The target is a tyrosine-specific protein phosphatase domain-containing protein, with this sequence: MSGYPPGPFEIQWALVDELAKSPRPGYPERQGIGTDEVDVWIEKIRGMGIKSIICFLSDDQLPFYSGLPSGLIQYYRDAGFDVAHIPEDDYKTPPLSEEGVRESVTSFERLQKPVLVHCSAGLARTGMAIDAILFS

The starting design was a 74-residue minibinder: HVYTFEEIKDAIQKALKNGTYAEFMALMKDEVPGMSKEDLQKVADFGKELIEKTDPNSEAHNALDYTIELALSL

The site lay almost entirely in loops of the target. It took in an N-terminal stretch from Y4 to F9, a patch formed by Y27, P28 and R30, a loop bearing D90, Y91 and T93, and the nonpolar group A121, L123 and A124. The binder met it mainly with helix 4, supported by helices 2 and 3. All structures and binding outcomes described here came from a model, and none was measured.

The first trial made the replacement E69->Q in helix 4. The glutamate lay against target A121 and L123, hydrogen-bonded to the backbone of A124, and sat near the negative charge of D90. The change was predicted to improve binding and was kept. Glutamine still touched target A121 and L123, added contact with Y91, and hydrogen-bonded to D90 instead of A124. Swapping an acid for an amide of similar size probably turned a repulsion into an attraction.

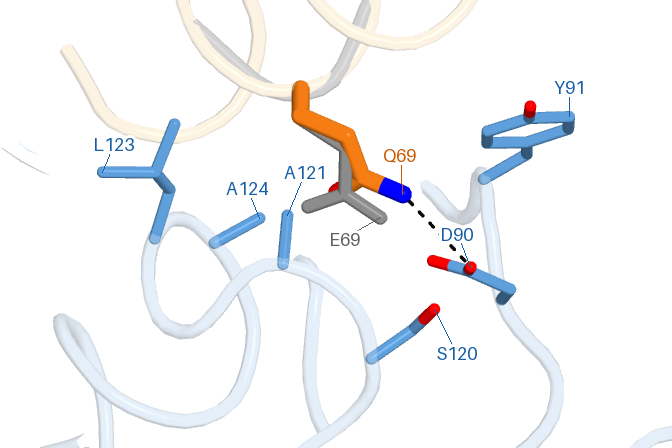
E69->Q near target D90, Y91, A121 and L123, with the old side chain in gray, the new one in orange and target residues in blue. In every panel, a dashed line is a polar contact in that particular model; the text counts only contacts that most of the models share.

Trial 2 combined K29->R + H61->L + S73->G. The lysine grazed target G7 and P8, the histidine rested on R30, and the serine lay against L123 and A124. The variant ranked about level with the best design so far and was set aside. Neither the arginine nor the leucine held a steady contact, and glycine only brushed the serine's partners. New hydrogen bonds from binder Q41 to the backbone of target Y91 and T93 may have offset the losses.

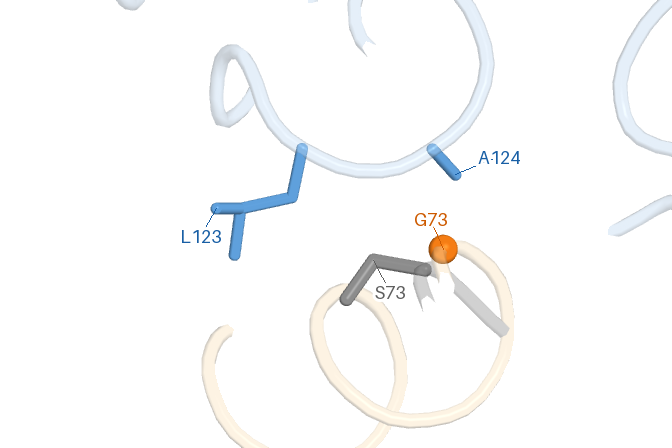
S73->G beside target L123 and A124.

Trial 3 tested A22->G in helix 2, where the alanine had no lasting contact with the target. Predicted binding was essentially unchanged, and alanine stayed. Glycine made no steady contact either, so the methyl group seemed to matter little.

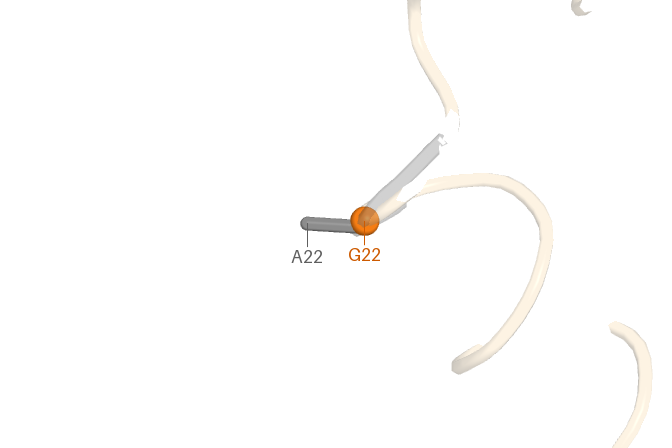
A22->G, with no target residue near enough to be shown.

In trial 4 the replacements were K29->E + I51->M + L72->E. The lysine lightly touched target G7 and P8, while the isoleucine and leucine both pressed against target Y91. By the model, this design was far less likely to bind, and it was dropped. It could not be placed reliably on the target, so its contacts are unknown. Putting a charge where leucine had covered an aromatic ring is a plausible cause, although the other replacements may share the blame.

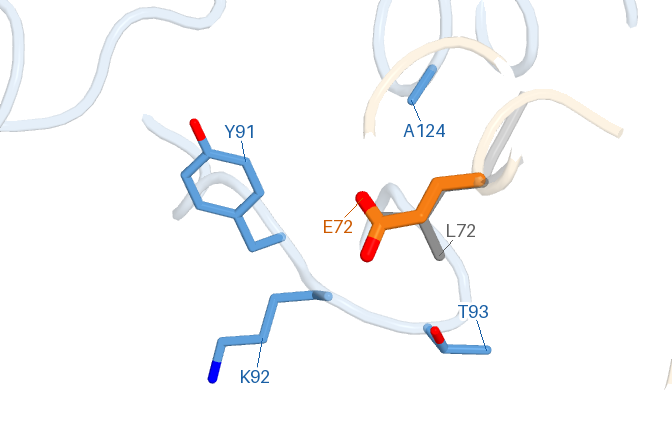
L72->E with target Y91, K92, T93 and A124.

Trial 5 made the single replacement D65->A. This helix 4 aspartate hydrogen-bonded to target Y27 and Y91 and formed a salt bridge with R30, though it also lay near the like charge of D90. The replacement was computed to be strongly unfavorable and was rejected. No dependable bound structure emerged. Alanine can make none of those polar links, and their loss apparently outweighed any relief from repulsion.

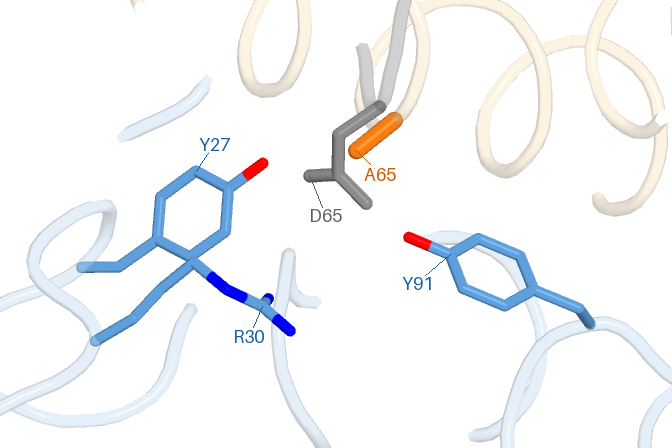
D65->A among target Y27, R30 and Y91.

Trial 6 brought together A26->K + P56->K + N62->F. The alanine had no steady partner, the proline's backbone hydrogen-bonded to target R30, and the asparagine bonded to R30 while touching P28. The ranking hardly moved, and the set was not adopted. Phenylalanine spread across target M1, Y4, F9, Y27 and P28, and binder K26 grazed P5. However, binder K56 put a positive charge near target R30, which also lost its salt bridge to binder D65. Gains and losses may have cancelled.

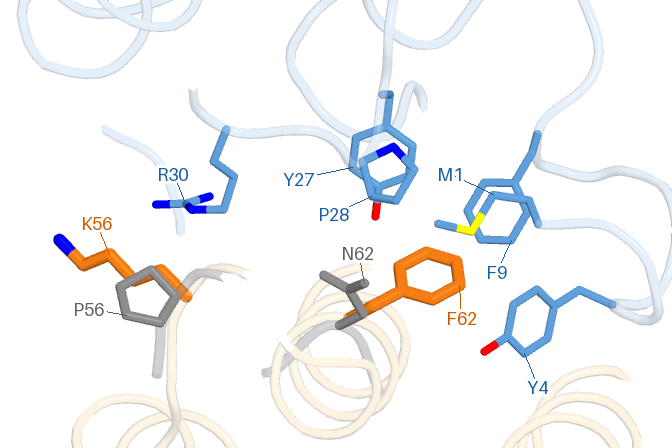
N62->F and P56->K with target M1, Y4, F9, Y27, P28 and R30.

Trial 7 turned to helix 3 with Q41->L. The glutamine lay against target T93 and hydrogen-bonded to it. The replacement was computed to be neutral and was not kept. Leucine cannot form that bond and scarcely reached the threonine, which suggests that this contact contributed little.

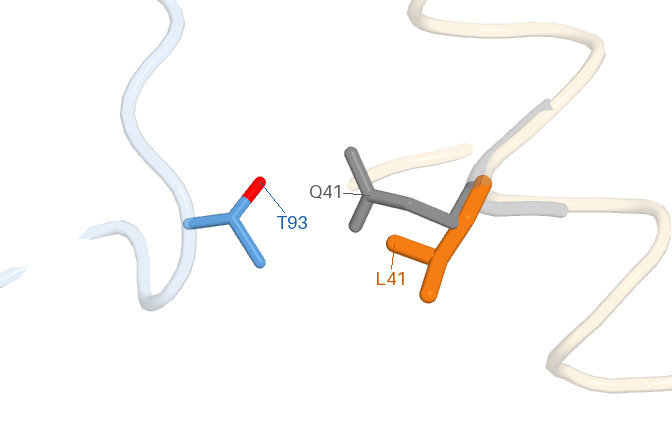
Q41->L next to target T93.

Trial 8 changed helix 4 with E59->D + H61->F + N62->F. The glutamate had no regular contact, the histidine leaned on target R30, and the asparagine touched P28 and hydrogen-bonded to R30. This variant ranked higher and became the best design so far, with all three replacements joining Q69. Binder F62 covered target Y4, F9, Y27 and P28, binder F61 lay on target R30, and binder D59 skimmed target M1 and Y4. The salt bridge from binder D65 was lost. An aromatic ring suits a patch of aromatics and proline, but F62 had also appeared in the neutral trial 6, so the gain cannot be assigned to it alone.

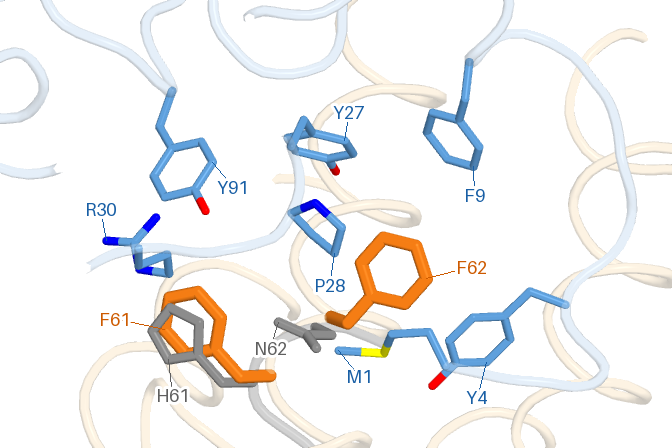
N62->F and H61->F with target Y4, F9, Y27, P28 and R30.

Trial 9 tried I68->L at a helix 4 position that rested against target Y91. The swap was predicted to impair binding, so isoleucine remained. Leucine still touched the tyrosine, but binder Q41 let go of target T93, which bonded to binder K48 instead, and binder F62 lost target F9. Moving the side chain's branch point may have shifted how the binder sat.

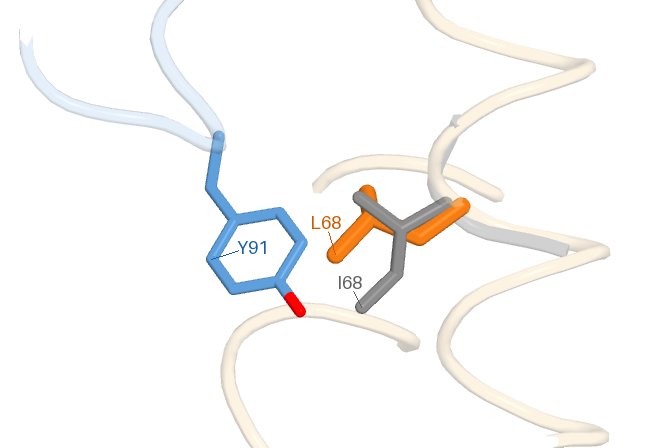
I68->L against target Y91.

In trial 10, Y21->F removed the hydroxyl from a helix 2 tyrosine that only just reached target Y4. The model found binding about as likely as before, and the tyrosine was retained. Phenylalanine had no steady contact, as might be expected at the rim of an interface.

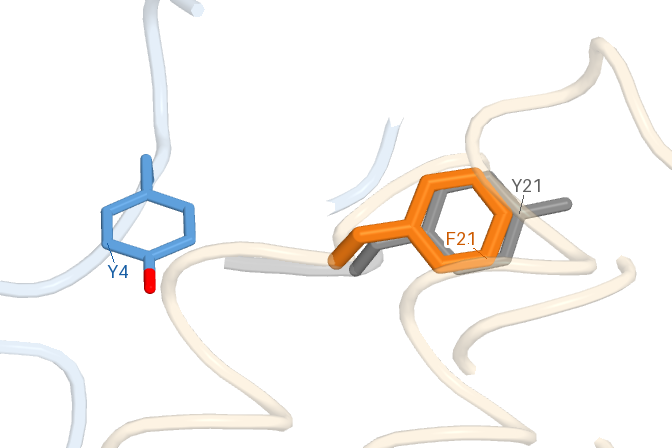
Y21->F near target Y4.

Trial 11 introduced A22->L + P56->R + D65->Q. In the best design so far, the alanine now sat against target G3, the proline brushed R30, and the aspartate hydrogen-bonded to Y27 and Y91. The combination ranked far worse and was discarded. The model gave no trustworthy arrangement of the complex. Together with trial 5, this suggests a need for aspartate's short, charged side chain at position 65, although a bulkier residue at 22 or a positive charge near target R30 could also have hurt.

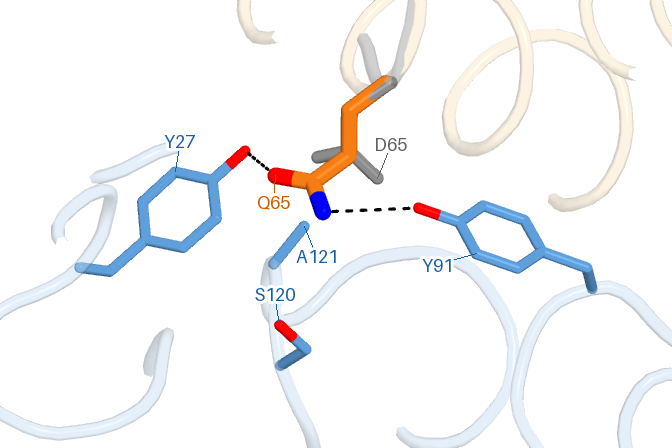
D65->Q with target Y27, Y91, S120 and A121.

Trial 12 consisted of I8->V + L16->I + A22->G. The first two residues, in helix 1, had no stable target contacts, and the alanine touched target G3. The computed effect was negligible, and none was carried forward. The helix 1 positions stayed out of the interface, while glycine made only glancing contact with target G3, Y4 and P5.

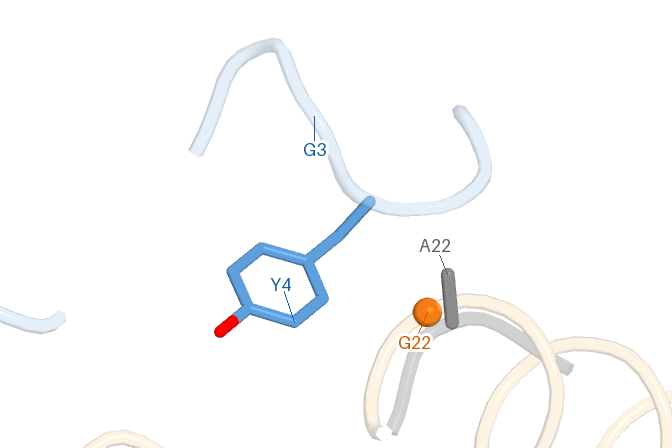
A22->G beside target G3 and Y4.

Trial 13 applied T4->S + A22->G + D30->F. Of these binder residues, only the alanine steadily met the target, at G3. The design ranked alongside the best design so far without displacing it. Glycine again skimmed the target's N-terminal stretch, and neither serine nor phenylalanine found a partner. A large hydrophobic side chain presumably offers little unless it has a surface to cover.

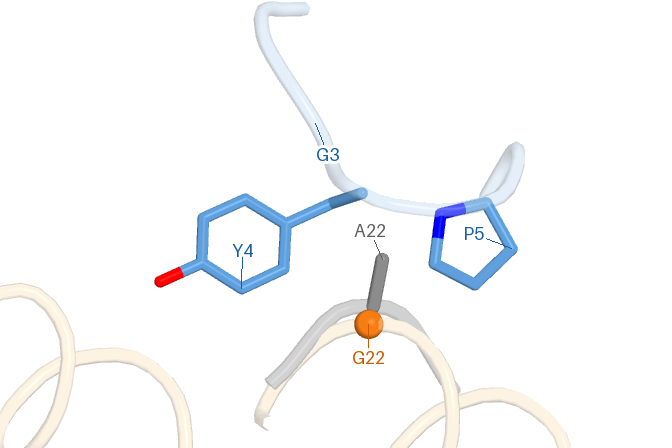
A22->G with target G3, Y4 and P5.

Trial 14 made the replacement Q69->I. The glutamine hydrogen-bonded to target D90 and nestled against Y91, A121 and L123. Isoleucine was predicted to impair binding severely, and glutamine stayed. The new side chain kept the nonpolar contacts but could not bond to the aspartate. Elsewhere, binder F62 lost target F9, and binder N57 gained a hydrogen bond to target Q31. Since glutamine outranked both glutamate and isoleucine, the position seems to call for an uncharged hydrogen-bond donor.

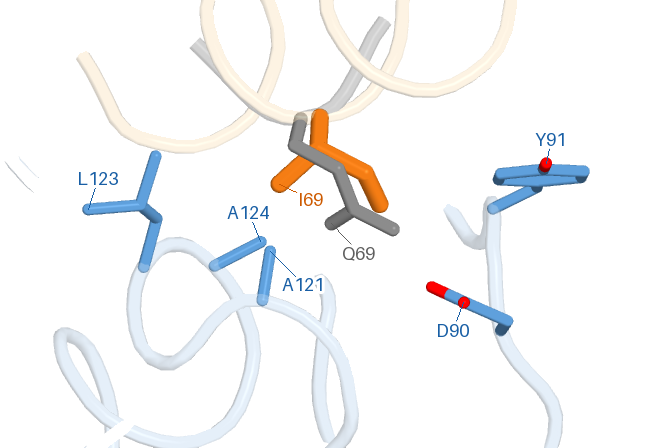
Q69->I among target D90, Y91, A121, L123 and A124.

Trial 15 altered helix 4 with F61->N + I68->V + L70->F. The phenylalanine lay on target R30, the isoleucine met Y91, and the leucine grazed L123. The set was computed to be highly unfavorable and was not kept. Asparagine hydrogen-bonded to target R30, while the other two positions held their earlier contacts. Binder D65 regained its salt bridge, and binder K29 lost a hydrogen bond to the backbone of target P6. Less nonpolar bulk at 61 or 68 may have been the cost, but the contacts do not clearly explain so large a drop.

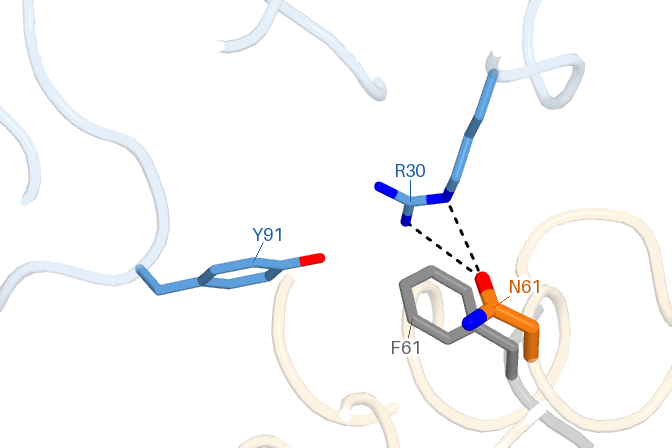
F61->N near target R30 and Y91.

Trial 16 took A22->G alone, this time in a design where the alanine rested on target G3. It made no appreciable difference to predicted binding, and alanine was left in place. Glycine lightly touched target Y4 and P5, and binder D59 gained a hydrogen bond to that tyrosine. As in trial 3, the methyl group appeared dispensable.

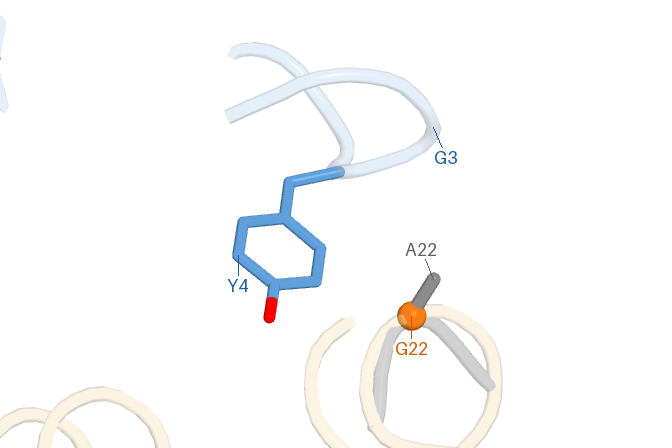
A22->G near target G3 and Y4.

Trial 17 tested E31->Y in helix 2, at a glutamate with no consistent target contact. The variant ranked much the same and was passed over. Tyrosine did not engage the target either, which probably explains why neither the lost charge nor the added ring mattered.

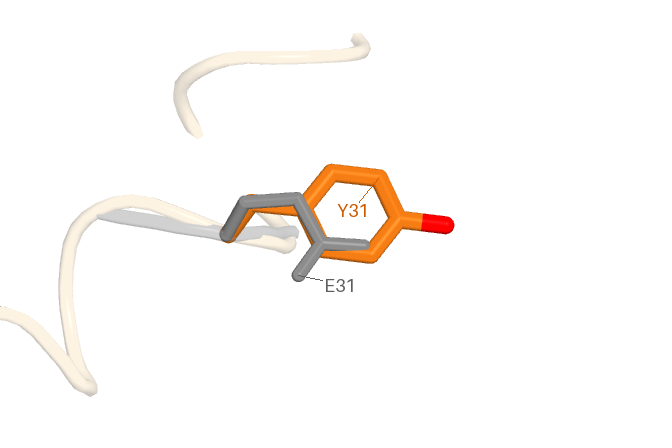
E31->Y, with no target residue within drawing range.

Trial 18 combined A22->V + F62->V + I68->K. The alanine touched target G3, the phenylalanine covered Y4, F9, Y27 and P28, and the isoleucine lay against Y91. Binding became far less likely, by the model, and the variant was rejected. There was no reliable complex to inspect. Valine at 62 is probably too small to span the aromatic patch, and lysine at 68 would bring charge into a nonpolar contact, but the effects of the three replacements cannot be separated.

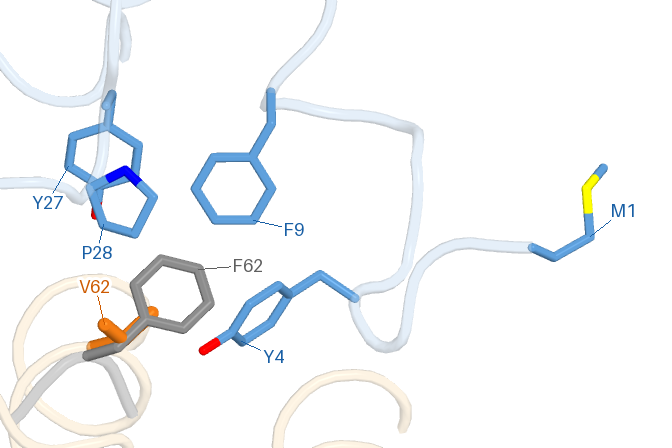
F62->V with target M1, Y4, F9, Y27 and P28.

The best design overall came from trial 8 and carried E59->D + H61->F + N62->F + E69->Q. It ranked far better than the starting design, and its interface was predicted with confidence. Its sequence is: HVYTFEEIKDAIQKALKNGTYAEFMALMKDEVPGMSKEDLQKVADFGKELIEKTDPNSDAFFALDYTIQLALSL

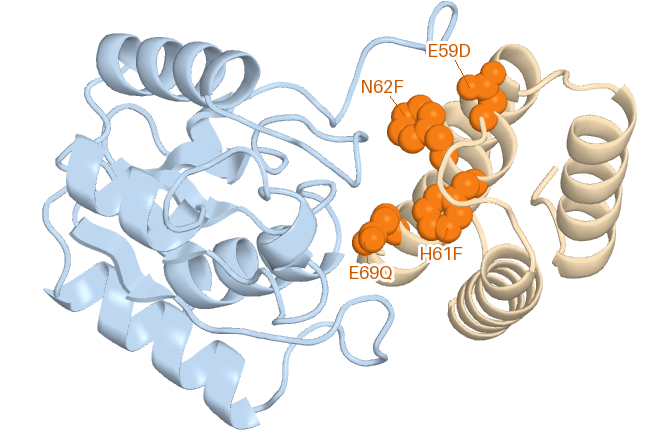
The final complex, with the target in pale blue, the binder in pale orange and the side chains that differ from the start as orange spheres.

For this target, the predictions favor a binder whose helix 4 sets well-matched polar groups among nonpolar ones. Position 65 is best left as aspartate, accepting hydrogen bonds from target Y27 and Y91, while its salt bridge to R30 appears optional. Position 69 favors glutamine, which can bond to target D90 while lying against Y91, A121 and L123. Phenylalanines at 61 and 62, favored as a set with D59, cover target R30 and the patch of Y4, F9, Y27 and P28. Target Y91 is the hub of the modelled interface, surrounded by binder K48, I51, I68 and L72, and shape seems to count there, since even leucine at 68 ranked lower than isoleucine.

The predictions argue against replacing binder D65 and against an acidic or purely hydrophobic residue at 69. Less certainly, because those replacements came in groups, they also disfavor charges at 68 or 72 and smaller side chains at 61 or 62. The replacements tried at binder positions 21 and 41, glycine at 22, and those away from the interface at 4, 8, 16, 30 and 31 were tolerated but brought no predicted gain.